The target is the aromatic compound degradation protein PaaI.

Target sequence: MTTFPHTNDPDLSAAHGVRTRTVRWHDPLATAELGRGLSGRDFLTKWMRGDIPGAPMGELMGFRLVDVAEGEVSFACAPDESVYNPIGMVHGGLACTVLDSAAGCAVHSTLPAGFGYSSIEIKVSFLRPIQAYKGDIVARGWVTKAGKRAGFAEADLRDGHGTVLATASSTCLIVAR

Starting binder: GVEEYALAAVRRFKREHGAGATDDQFEMVARKAIRSYEALNGVYVEVPEYQRIVARVLERAAQ

Folding the sequences together gives this model.
Amino acid sequence: MTTFPHTNDPDLSAAHGVRTRTVRWHDPLATAELGRGLSGRDFLTKWMRGDIPGAPMGELMGFRLVDVAEGEVSFACAPDESVYNPIGMVHGGLACTVLDSAAGCAVHSTLPAGFGYSSIEIKVSFLRPIQAYKGDIVARGWVTKAGKRAGFAEADLRDGHGTVLATASSTCLIVAR
Amino acid sequence: GVEEYALAAVRRFKREHGAGATDDQFEMVARKAIRSYEALNGVYVEVPEYQRIVARVLERAAQ
Repeated sequence: MTTFPHTNDPDLSAAHGVRTRTVRWHDPLATAELGRGLSGRDFLTKWMRGDIPGAPMGELMGFRLVDVAEGEVSFACAPDESVYNPIGMVHGGLACTVLDSAAGCAVHSTLPAGFGYSSIEIKVSFLRPIQAYKGDIVARGWVTKAGKRAGFAEADLRDGHGTVLATASSTCLIVAR
Repeated sequence: GVEEYALAAVRRFKREHGAGATDDQFEMVARKAIRSYEALNGVYVEVPEYQRIVARVLERAAQ
């Protein structure tokens, strides 16, 4: 059995156990090709329903698409220890990733076929700690401005009680594909 | 509550924009109204109930 790569204490590694998590994902270029010719909303709807594979980042981070409408998209995530920071708390990067996905996909959901987006700015404010093993947290993103060359969106991340854990604002560049 | 608030918003939008508005525009209005209600009242509607409320609002507004 393999110990953690950077530990020099094999007794400590053996005593505390190694965690293993298998992550699998579909070929992302083949997935992108399945989405060609679809509007953003149609692509995201097919993703949510399982008709098109989801993004590999969702498999890696453990988030999934749970709501799609034009200009509004939600992702859910149930954090566990695999997304901890080095002191045993849910990493702020998880929040950043899921908020970026919600805001960006909200912009994407307003785009016709032949267009995509690229995030060029995101600001995240962390308001409360994220707790693991407490059920889903949900990132809801919504478009505030759907311009021709740029989309603007906001998002919030909430726990199961509706408490806002973090907020984001994002600017996305709209590009022909 | 939240459903009646959103229904009122959609009905107002329908009166102002008439039959020319798309189904997506009615849904956007409903969803924006729910977000506004949540902020004003300090409440949160979880995704499954949120989706049900949106569907009911759109159905009722079409009557």

All structures and binding effects here are model predictions, and experiments might show something different.

Round 1 introduces Y44E/V45Q into the binder, and predicted affinity falls sharply. Both positions lie in a loop, where Y44 rests against the target's R158 and G162, and V45 grazes its R140. The variant cannot be placed on the target with confidence. Losing the broad tyrosine ring may cost more than an acid near arginine can repay, though V45Q could also be responsible. The starting binder remains the working design.

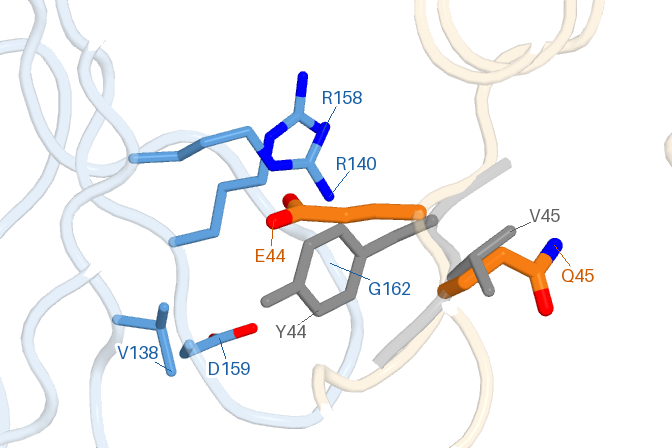
Y44E/V45Q laid onto the earlier pose near target R140, R158 and G162, with old side chains gray, new ones orange and target residues blue. Only one of the repeated predictions is pictured each time, with dashes for its possible hydrogen bonds; the text counts only contacts that most of the models share.

In round 2, variant D24V/E27A/R35Y/Y44F shows a large computed loss in affinity. On helix 2 of the working design, D24 and E27 form salt bridges with target R41, and R35 forms one with target E72. The variant removes all three charges, along with the Y44 hydroxyl, and has no reliable pose. The lost charge pairs are a plausible cause, but their effects cannot be separated.

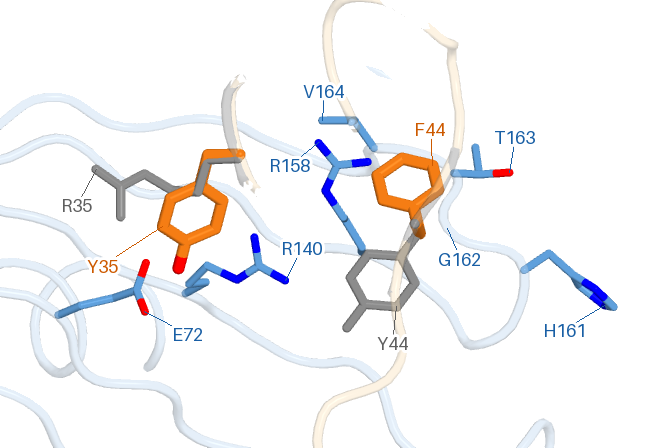
Y44F and R35Y laid onto the earlier pose near target E72, R140 and R158.

Round 3 computes tighter binding for E46H. In the binder's loop, E46 only brushes target G160, whereas histidine lies against it and hydrogen-bonds to its backbone. Binder Y44 also picks up contact with target R140. Glycine leaves its backbone accessible, so a ring that can donate a hydrogen bond seems a reasonable partner. E46H enters the working design.

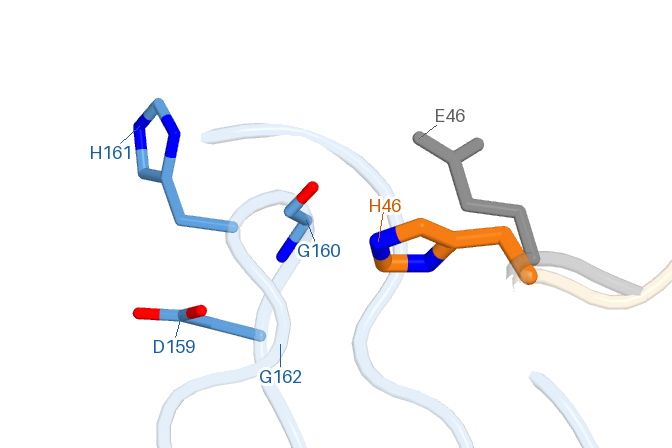
E46H beside target D159, G160, H161 and G162.

In round 4, E27S/A39K has a firmer predicted hold than the working design. Binder position 27 gives up its salt bridge to target R41, and the serine makes only glancing contact with target A69. Position 39, also on helix 2, has no steady contact before or after. The contacts do not explain the gain, although both mutations make the binder less negative, which might suit the target's nearby acids. Both are carried forward.

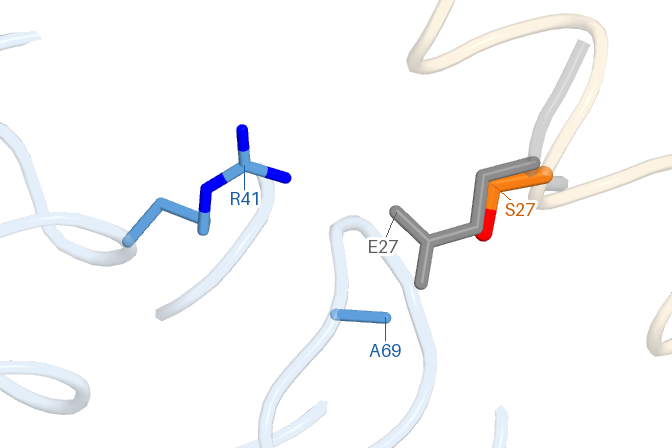
E27S with target R41 and A69.

Round 5 tries M28N/R35M, which is expected to weaken binding. Binder M28 lies against target E70, which the shorter asparagine hardly reaches. At position 35, methionine keeps the contact with target W142 and adds one with R140, but it cannot reproduce the salt bridge to E72. The added packing apparently fails to cover the losses on helix 2, and the pair is dropped.

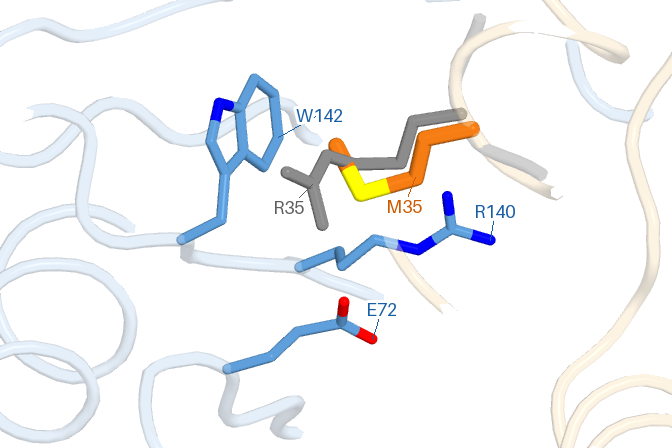
R35M among target E72, R140 and W142.

In round 6, the model says D24W/Y50H greatly weakens the interface. Binder D24 pairs with target R41, while Y50, on helix 3, hydrogen-bonds to target E72 and rests against E72 and R140. Tryptophan brings bulk without charge, and histidine has less reach than tyrosine. With no dependable pose for the variant, it is unclear which matters more.

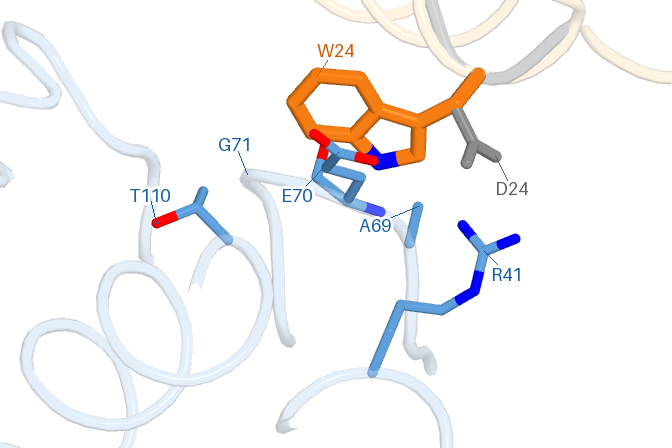
D24W laid onto the earlier pose near target R41, A69 and E70.

Round 7 tests D24Y/Y44W, and predicted affinity worsens. Binder Y24 lies against target R41 but forms no salt bridge. In the loop, W44 keeps the contacts with target R158 and G162 while trading R140 for V138. Larger rings can evidently be accommodated, but they seem not to make up for the interactions they displace. The working design stands.

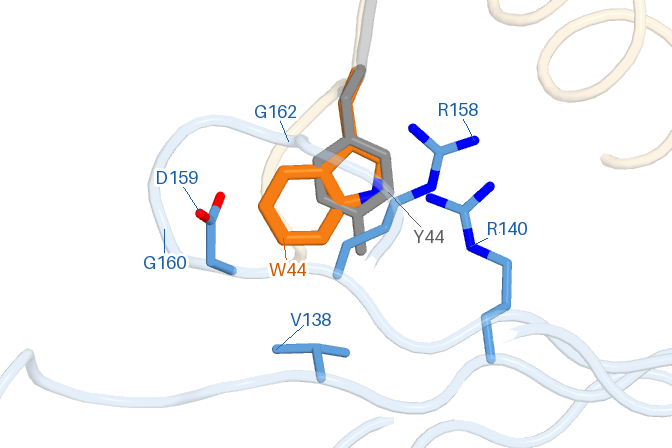
Y44W near target V138, R140, R158 and G162.

In round 8, variant D24E/M28H/R35K/H46Y suffers a steep loss in modelled affinity. No trustworthy pose emerges, even though D24E and R35K preserve the charges that pair with target R41 and E72. Side-chain length and shape may matter at those positions. However, the variant also replaces the residues touching target E70 and G160, so no single mutation can be blamed.

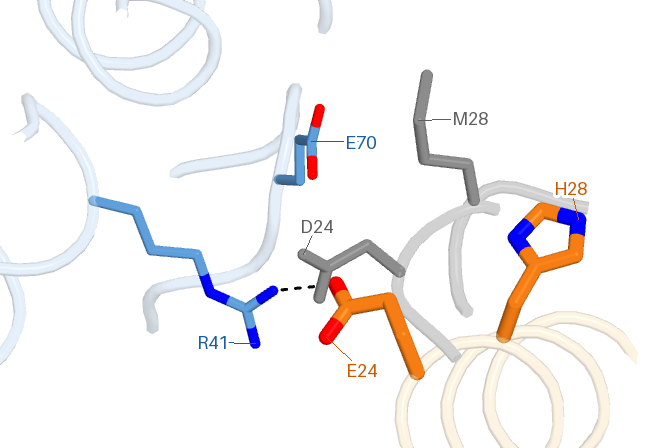
D24E and M28H beside target R41 and E70.

Round 9 computes essentially unaltered binding for S36E. The position is on the binder's helix 2, next to R35, but neither serine nor glutamate makes steady contact with the target. An extra charge appears to matter little here, and the mutation is not kept.

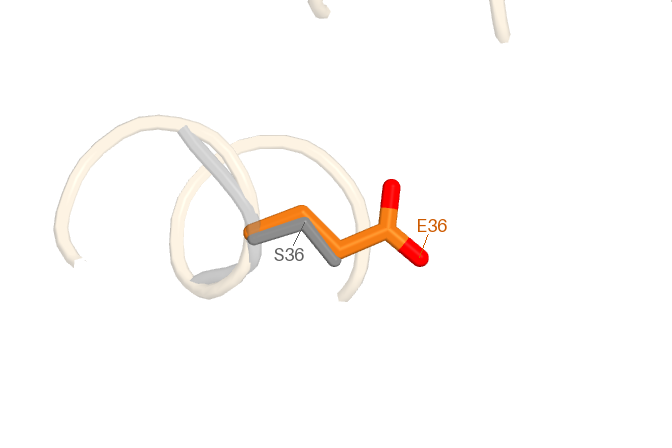
S36E, with no target residue close enough to be drawn.

In round 10, R31K has a far looser predicted hold than the working design. From helix 2, binder R31 forms salt bridges with both D67 and E72 of the target and lies against A69 and E72. With lysine, the model finds no convincing pose. Because this is a single mutation that preserves charge, the likely explanation is geometry: arginine's longer side chain and flat guanidinium group can engage two carboxylates in a way that lysine apparently cannot from this position. R31 stays.

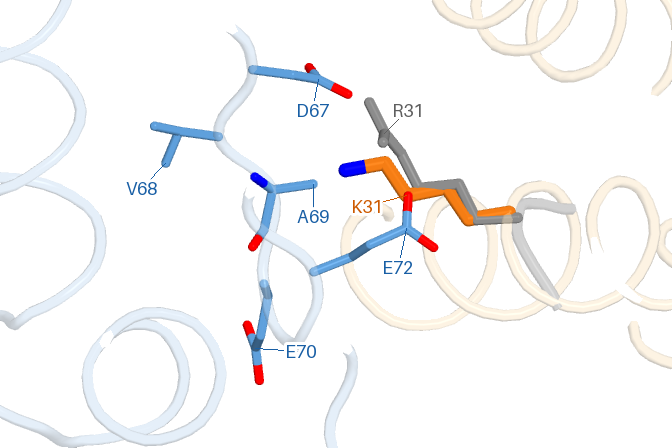
R31K laid onto the earlier pose near target D67, A69 and E72.

Round 11 combines A8P/D23E/H46E/Y50K, which is expected to leave binding about the same. Binder positions 8 and 23 make no steady contact in either form. K50 replaces the tyrosine's hydrogen bond and packing with salt bridges to target D67 and E72, though it sits near the like charge of R140, and binder V47 gains contact with D67. Meanwhile, E46 loses histidine's hydrogen bond to target G160, and the backbone of binder V45 loses one to R140. Gains and losses may cancel, and the set is not adopted.

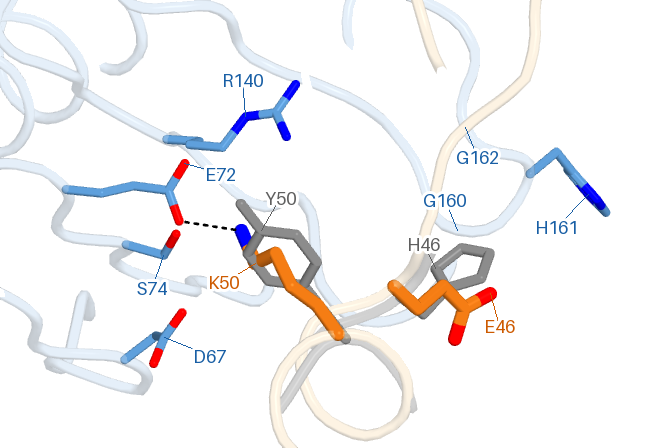
Y50K and H46E with target D67, E72, R140 and G160.

In round 12, the model says M28R/H46S/Y50L/Q51R weakens the interface severely. On helix 3, binder R51 gains a salt bridge to target D67 but lacks glutamine's hydrogen bond to the V66 backbone, and binder V47 shifts from V66 to D67. R28 only skims target E70, T110 and V143, L50 only skims D67, E72 and R140, and S46 has no steady partner. The new charge pair seems poor compensation for so much loosened contact.

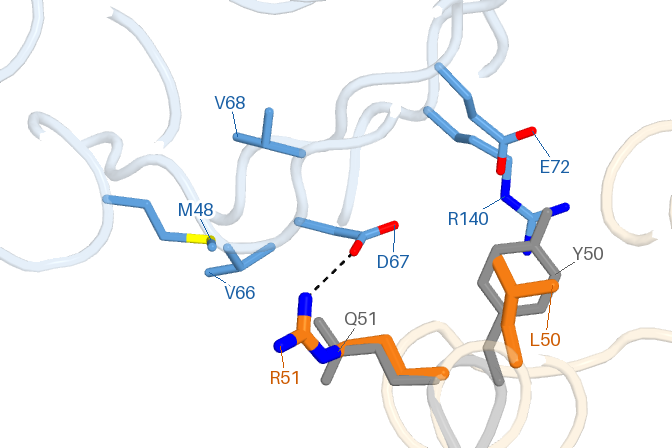
Q51R and Y50L near target V66, D67, E72 and R140.

Round 13 introduces S27M/R35W/H46S/Y50R, and predicted affinity drops heavily. The variant has no reliable pose. Tryptophan at binder position 35 cannot form the salt bridge to target E72, and serine removes the ring that meets G160. Arginine at 50 might in principle pair with the target's acids, but it cannot be judged among these other mutations.

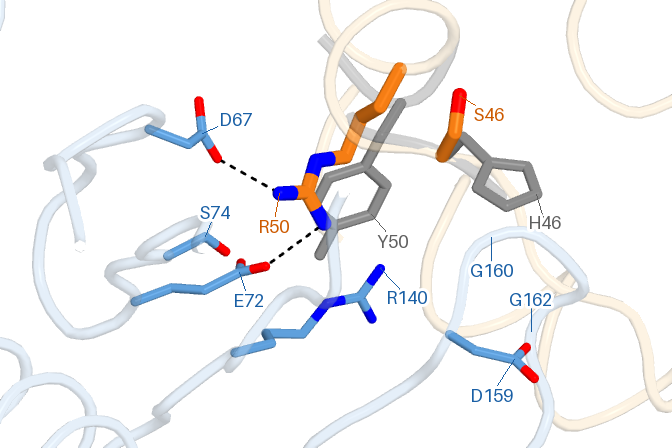
Y50R and H46S near target D67, E72, R140 and G160.

In round 14, variant Y50N shows no real change in computed affinity. Asparagine loses the hydrogen bond and packing with target E72 and only grazes R140, while binder V47 moves from target V66 to D67. This suggests that the tyrosine contributes less than its contacts imply, so its loss alone probably does not explain rounds 6, 12 or 13. The working design keeps Y50.

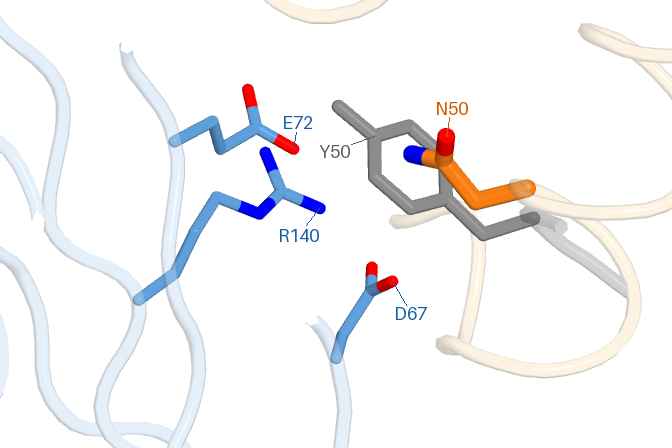
Y50N with target D67, E72 and R140.

Round 15 computes much weaker binding for R35H/V43W/V45A/Q51D, with no credible pose. A shorter, mostly neutral histidine replaces the binder arginine that pairs with target E72, and Q51D puts an acid where glutamine hydrogen-bonds to target D67. Either could be costly. So could the loop mutations, since binder V43 brushes target R158 and the V45 backbone bonds to R140.

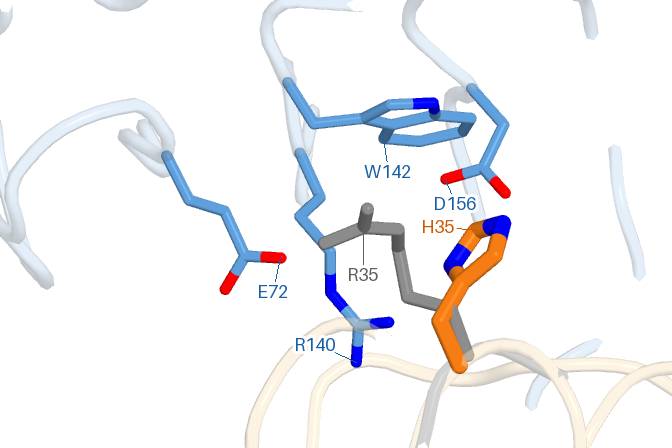
R35H laid onto the earlier pose near target E72, R140 and W142.

In round 16, R12K/H46D/E49R/Y50K has a firmer predicted hold than the working design. Binder K50 again bridges target D67 and E72 despite the nearby R140, and binder V47 shifts from V66 to D67. D46 makes no steady contact, so the bond to target G160 appears dispensable here. Positions 12 and 49 have no steady contact either, although E49R adds positive charge to helix 3. The new salt bridges plausibly help, but Y50K brought no net gain in round 11, so it cannot take sole credit. All four mutations join the working design.

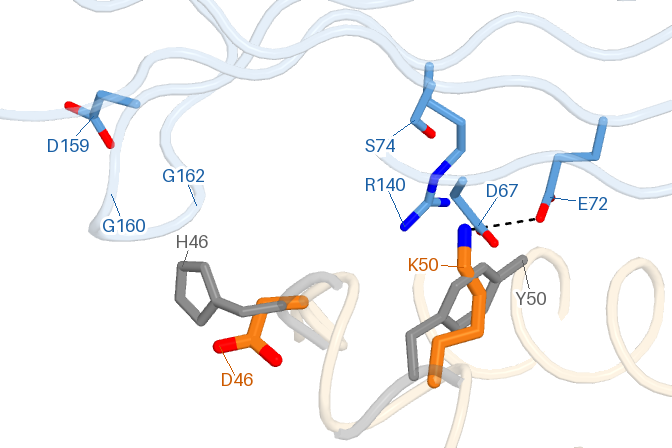
Y50K and H46D with target D67, E72, R140 and G160.

Round 17 tries K50E, which is expected to weaken binding greatly. The glutamate forms a salt bridge with target R140 but now faces the like charges of D67 and E72. Helix 2 of the binder is disturbed too: M28, R31 and R35 lose their packing against target E70, E72 and W142, respectively, and R35 ends up close to R140. Since neutral tyrosine and asparagine are tolerated at 50, repulsion from the acids probably matters more than the loss of lysine itself. K50 stays.

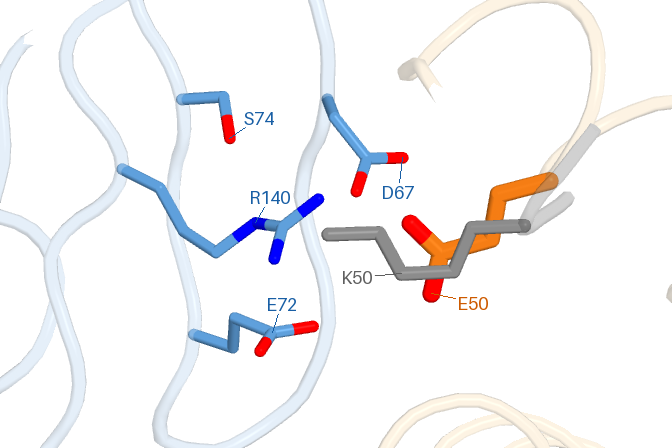
K50E among target D67, E72, S74 and R140.

The best design overall is the working design from round 16, which carries R12K/E27S/A39K/E46D/E49R/Y50K. It is predicted to bind far better than the starting binder, with a confidently modelled interface.

Final binder: GVEEYALAAVRKFKREHGAGATDDQFSMVARKAIRSYEKLNGVYVDVPRKQRIVARVLERAAQ

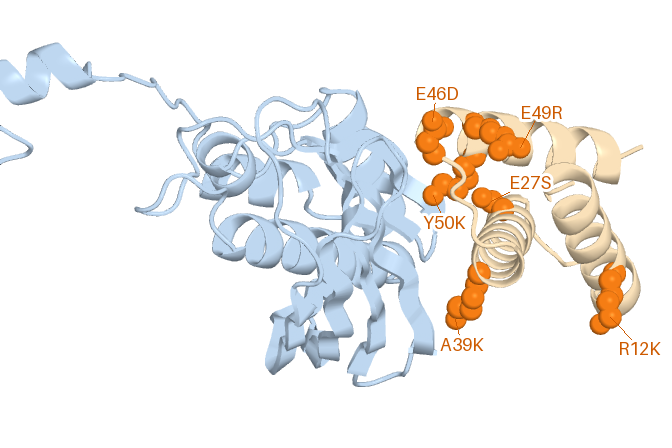
The whole final complex, with the target pale blue, the binder pale orange and the side chains that differ from the start shown as orange spheres.

The predictions favor a binder that brings positive charge to D67 and E72 on the target's strands. The clearest requirement is arginine at binder position 31, where even lysine fares badly. R35 adds a salt bridge to E72 and packs against W142, and every variant replacing it does worse, though always alongside other mutations. Position 50 accepts a neutral residue or, in the best design, a lysine that reaches both acids.

Around this center, the favored design pairs binder D24 with target R41 and binder E38 with target R140. It lays M28 against target E70, Y44 against R158 and G162, and V47 against D67. The V45 backbone bonds to target R140, and Q51 bonds to D67 and the V66 backbone. These are worth preserving, although none is tested alone. Positions 27, 36 and 46 appear more forgiving.

The predictions argue most directly against an acid at binder position 50 and against treating lysine as equivalent to arginine at 31. More tentatively, they disfavor trading the salt bridges at 24 and 35 for bulky or nonpolar side chains, or placing an acid at 51 beside the target's D67.